The target is a ParB/Sulfiredoxin domain-containing protein from Chitinophagaceae.

Target sequence: MLKIISKENLATFIVENEIALIPTHAKLSLPIINRMYRKMSAGIRFPAIKVEGRLICDGHHRYLASLLAKFPLERIPGMITSATSGVQWTSVCFEETDWDTSEEINFLNAQDAEYNNIDIAELAVLLQ

Starting minibinder sequence: MSRIKEVDPKIDGDVITLTVTYEDGTTQTLERKVEVDAKGRRSAKFTGDIPYVKSIVARAIDPNTVEVQLNTH

Here is the predicted structure of the unmutated complex.
Amino acid sequence: MLKIISKENLATFIVENEIALIPTHAKLSLPIINRMYRKMSAGIRFPAIKVEGRLICDGHHRYLASLLAKFPLERIPGMITSATSGVQWTSVCFEETDWDTSEEINFLNAQDAEYNNIDIAELAVLLQ
Amino acid sequence: MSRIKEVDPKIDGDVITLTVTYEDGTTQTLERKVEVDAKGRRSAKFTGDIPYVKSIVARAIDPNTVEVQLNTH
């Protein structure tokens, strides 16, 4: 179990594993993946990802986090558009920049707690 | 910051309109022309200033019915 997901260990994971689903985003946020990885490692459940064929329509960050944490997520049918195209995982840019603000992180923590039927204080204890 | 309470899609010809209602009671209207993929499916992708959502995909499943998908992390 990795304590922190770095660009380096994520790149190694991608090369060493055959990842079943195909990304449709060129960039992902490493801090978001890390937050979801920590939550999943603590037993926090997340909603199903959305898939059409082998293409990820919704949930790229939580999909990768789920593979790293060995915490399988459900899959439900998704919708692609004419602009949607698969890329290779090796070509995805994992940005160090956190795409979420502190306010958004607080909101998502409350949402995650609600989805898991726990108080936000219980979530905070689990993530210590 | 207010999250989406409801998305009401409509289609008229080649234009999909979304009426987005937020939990604070405010509304936003978004319009996009449909695009047709290689399999003939008519859809539109809405991006931009939508709190807590990366995008919304809308697909016409028949001449009068539009399905929506909210995309997040």

Every structure and every effect of a mutation described here is predicted by computer rather than measured.

## Round 1: V68 and L70

Does V68→E/L70→D in the binder leave predicted binding intact? No, it severely impairs it. In the binder's seventh strand, V68 grazes target M79 and the L70 backbone hydrogen-bonds to target K50. The variant cannot be placed reliably, perhaps because two acids replacing hydrophobic residues unsettle the strand.

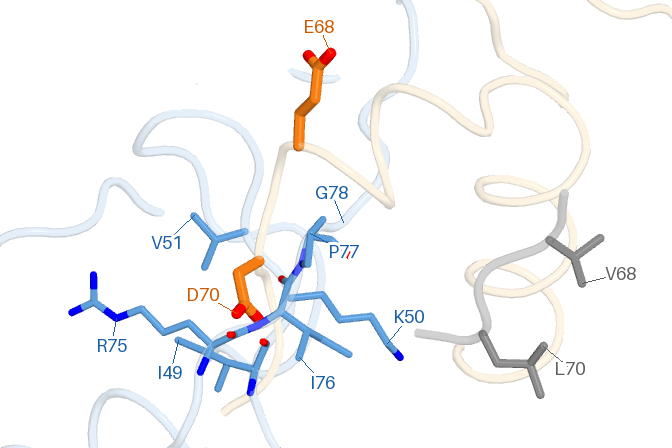
V68→E/L70→D is overlaid on the parent pose near target K50 and G78, with old side chains gray, new ones orange and target residues blue. In every panel, a dashed line is a polar contact in that particular model; some don't hold up in repeat predictions, and the text doesn't count them.

## Round 2: T72

True or false: T72→V strengthens predicted binding. False; it gets weaker. Binder T72 hydrogen-bonds to target R62 and, through its backbone, to target D58, while the variant's placement is uncertain. Valine is about threonine's size but lacks its hydroxyl, which suggests that this polar group matters.

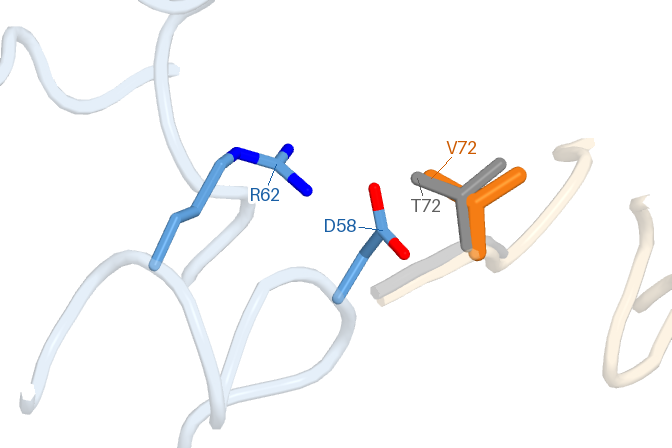
T72→V is shown beside target D58 and R62.

## Round 3: K39

Where does K39→D stand relative to the parent sequence, the best design so far? Far ahead in predicted binding, so it is carried forward. Neither residue at this loop position makes a lasting contact, so direct contacts do not explain the gain. Elsewhere, binder M1 gains target F107 and binder R3 gains target Q111 and E114, while binder E35, R41 and Y52 lose contacts.

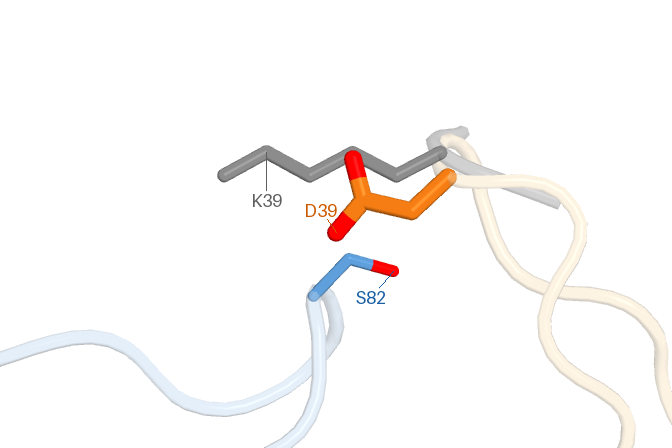
K39→D is shown near target S82, with the old binder overlaid on the new pose.

## Round 4: N71 and T72

Is binding expected to survive N71→I/T72→M? No, it suffers badly. Binder N71 only brushes target C57 and D58, whereas binder T72 hydrogen-bonds to target D58 and R62. No dependable arrangement emerges for the variant. Given round 2, losing threonine is the likelier cause.

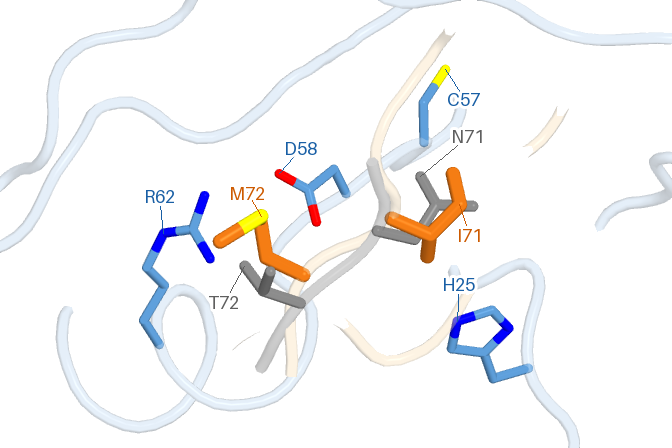
N71→I/T72→M is overlaid on the parent pose beside target H25, C57, D58 and R62.

## Round 5: E67 and H73

True or false: E67→T/H73→F improves modelled binding. False; it becomes much weaker. Binder E67 rests on target M79. Binder H73 lies against target I32, M36 and H61, bonds backbone to backbone with H61 and R62, and hydrogen-bonds to D100. The variant has no clear placement; phenylalanine's nonpolar ring may suit this partly polar site poorly, though either mutation could be responsible.

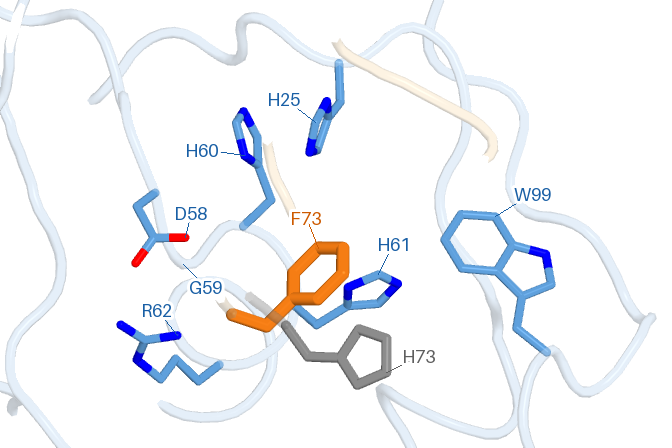
H73→F is shown with target D58, H60, H61, R62 and W99.

## Round 6: V57 and H73

How does V57→I/H73→L compare with the parent sequence? It falls far behind in predicted binding. Binder V57 only skims target M79 and T81, while binder H73 is closely engaged, including its hydrogen bond to target D100. Leucine's side chain cannot hydrogen-bond, making it the stronger suspect, but the variant's position is too uncertain to tell.

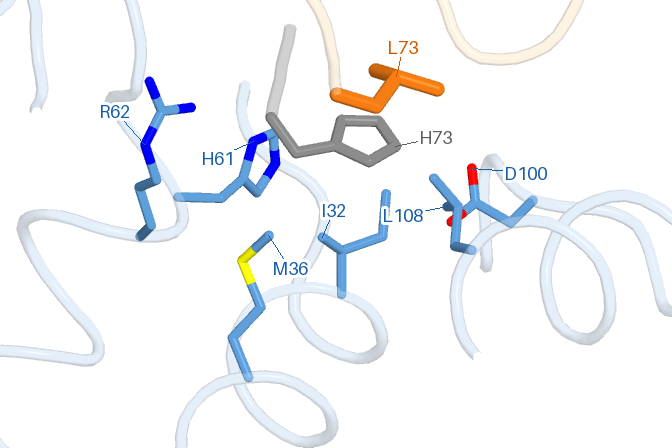
H73→L is overlaid on the parent pose among target I32, M36, H61, R62 and D100.

## Round 7: K54 and H73

Does K54→R/H73→N preserve predicted binding? Yes, and it improves it, so both mutations join the parent sequence. Binder K54 touches target H25; arginine instead lies against target W99 and forms a salt bridge with D100. Binder N73 gives up target D100 but keeps histidine's other contacts, including the backbone bonds. The pair may be dividing the work, with arginine taking over the acid.

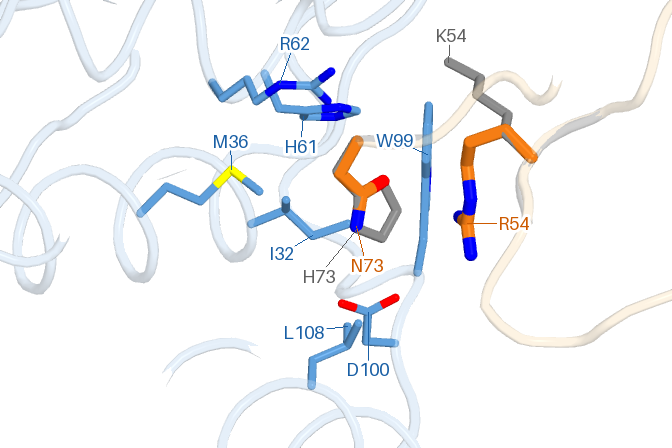
K54→R/H73→N is shown with target I32, M36, H61, R62, W99 and D100.

## Round 8: R59 and N73

True or false: R59→H/N73→H tightens computed binding. False; it weakens sharply. Binder R59 lies along target M79 and hydrogen-bonds to the I80 backbone, while binder N73 holds target H61 and R62. The variant cannot be positioned with confidence. Earlier parents accommodate H73, so suspicion falls on position 59, where histidine may lack the reach.

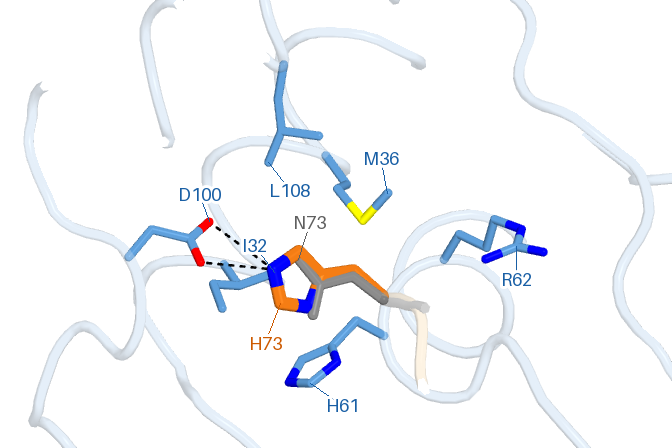
N73→H is shown among target I32, M36, H61 and R62.

## Round 9: L70 and N73

Where does L70→I/N73→I stand against the parent sequence? Far behind in expected binding. The binder's L70 backbone bonds to target K50, and its N73 backbone to target H61 and R62; the variant's contacts cannot be read reliably. Isoleucine branches close to the backbone and might disturb these bonds at either position.

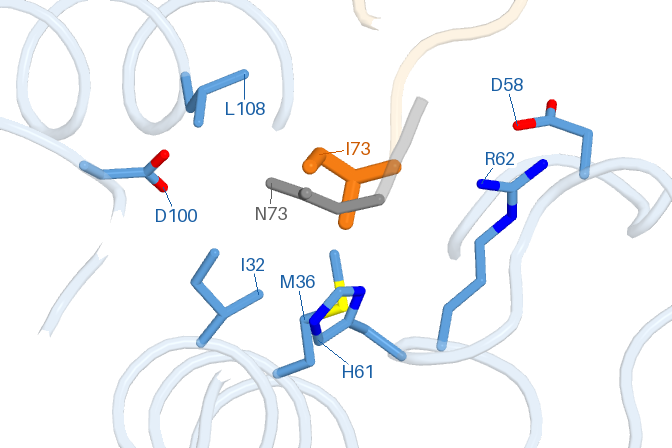
N73→I is shown with target I32, M36, D58, H61 and R62.

## Round 10: R41 and Y52

Does R41→E/Y52→I leave modelled binding intact? Yes, and it strengthens it, so both mutations are kept. Binder R41 has no stable partner, but glutamate meets target T81 and hydrogen-bonds to the side chain and backbone of S82. Binder Y52 touches target F107, whereas isoleucine nestles against E104, F107 and L108 on that helix. Either change could account for the gain, which comes despite binder L70 losing its bond to target K50.

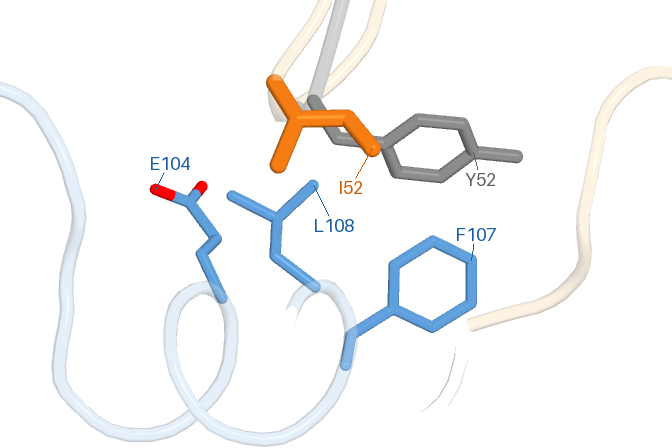
Y52→I is shown against target E104, F107 and L108.

## Round 11: R59 and N73

True or false: R59→T/N73→Q strengthens predicted binding. False; it drops steeply. Binder T59 keeps target M79 but loses arginine's contact with T81 and its bond to I80. Binder Q73 retains the backbone bonds and adds a hydrogen bond to target D100, yet no longer fits against M36 and H61. One side chain may be too short and the other too long.

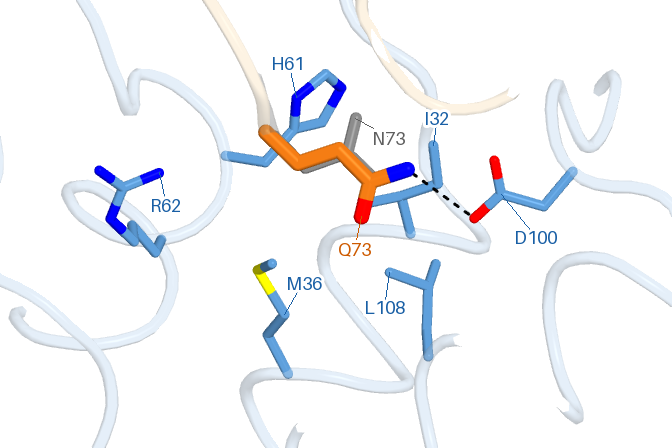
N73→Q is shown among target I32, M36, H61, R62 and D100.

## Round 12: V68 and N71

How does V68→M/N71→I compare with the parent sequence? About level in predicted binding, and the parent stays. Binder residue 68 still only grazes target M79, and binder residue 71 still brushes target C57 and D58, now also H25. Such light contacts may explain the tolerance, which again points to T72→M in round 4, although the parent differs.

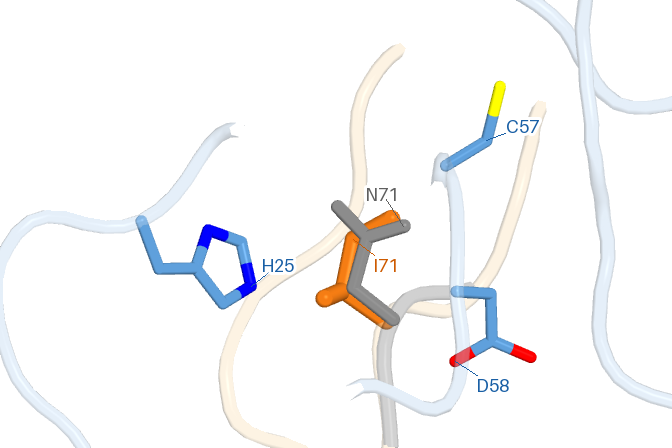
N71→I is shown near target H25, C57 and D58.

## Round 13: R3 and R59

Is binding expected to hold with R3→K/R59→G? No, it is greatly impaired. Binder R3 lies against target F107 and Q111 and forms a salt bridge with E114, while binder R59 spans target M79 to T81. The variant finds no convincing placement. Lysine at least keeps the charge, whereas glycine removes a whole side chain and may loosen the strand.

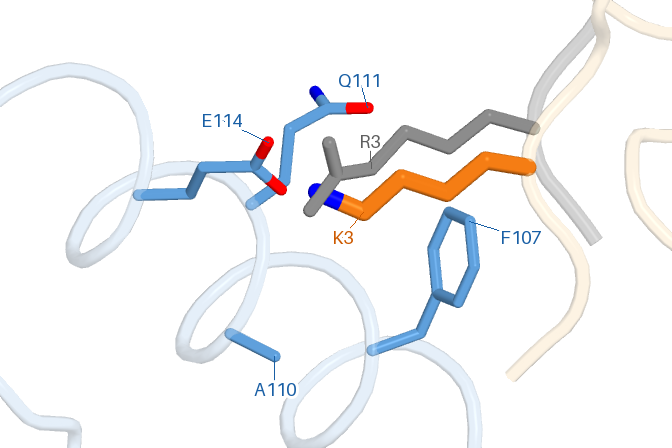
R3→K is overlaid on the parent pose beside target F107, A110, Q111 and E114.

## Round 14: Q69 and L70

True or false: Q69→Y/L70→R improves computed binding. False; it is much weaker. Binder Q69 fits against target K50, G78 and M79 and hydrogen-bonds to the M79 backbone; tyrosine merely rests on M79. Binder residue 70 makes only glancing contact either way, while binder V57 and R59 lose their fit against target M79. The bulky ring plausibly disrupts this patch, though arginine may contribute.

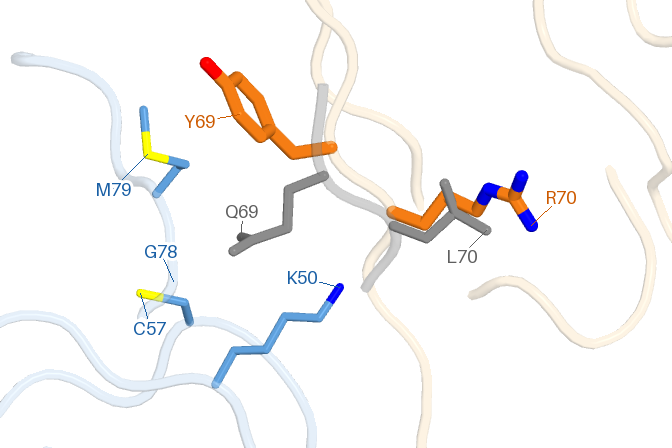
Q69→Y/L70→R is shown with target K50, C57, G78 and M79.

## Round 15: P51

Where does P51→K stand relative to the parent sequence? Roughly level in modelled binding, so it is not adopted. The binder's proline sits against target E104, while lysine forms a salt bridge with target E103 instead. Trading one contact for another apparently brings no net benefit.

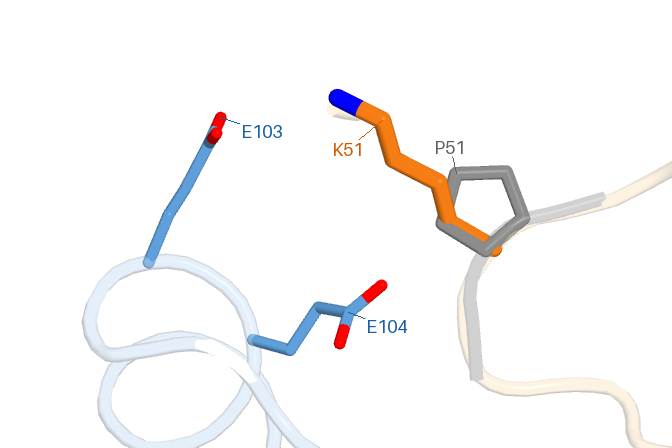
P51→K is shown beside target E103 and E104.

## Round 16: R59 and E67

Does R59→E/E67→Q leave predicted binding intact? No, it impairs it. Binder E59 keeps target T81 but loses M79 and the bond to the I80 backbone, probably because glutamate cannot donate a hydrogen bond as arginine does. Binder Q67 only skims target M79, where E67 sits closely, and binder D37 and E41 lose some of their hold on target S82.

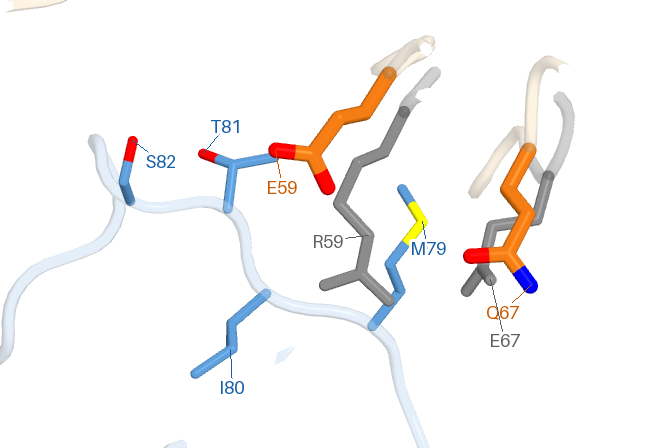
R59→E/E67→Q is shown along target M79, I80, T81 and S82.

## What the predictions favor

The best design carries K39→D/R41→E/Y52→I/K54→R/H73→N and is predicted to bind far better than the starting one.

Final sequence: MSRIKEVDPKIDGDVITLTVTYEDGTTQTLERKVEVDADGERSAKFTGDIPIVRSIVARAIDPNTVEVQLNTN

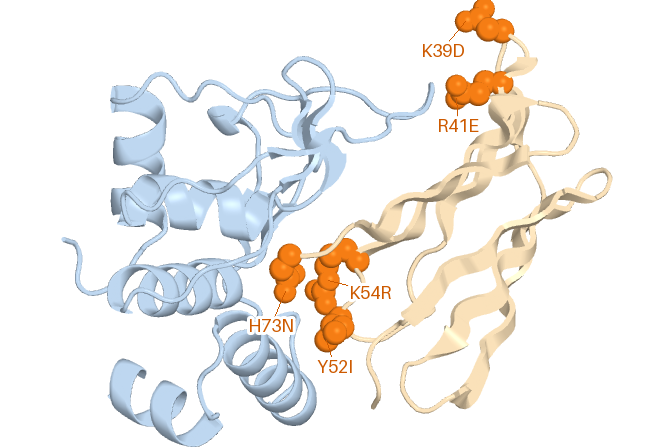
The final complex shows the target in pale blue and the binder in pale orange, with side chains that differ from the start as orange spheres.

Along the target's G78 to S82 loop, the predictions favor polar side chains that both lie against it and hydrogen-bond to its backbone: binder R59, Q69 and E41, supported by D37 and E67. Near target D58, H61 and R62, they favor compact polar residues, binder T72 and N73, with binder R54 reaching target W99 and D100. The target helix around F107 suits hydrophobic binder residues M1 and I52, with binder R3 pairing with target E114. Aspartate is strongly preferred to lysine at binder position 39, despite making no lasting contact, while binder positions 51, 68 and 71 show some latitude.

The predictions argue against replacing binder R59, removing the T72 hydroxyl, or putting a hydrophobic residue or glutamine at position 73. Variants that alter binder Q69 or L70 also fare poorly. Of these warnings, only the one for T72 rests on a single mutation; the others are inferred from pairs.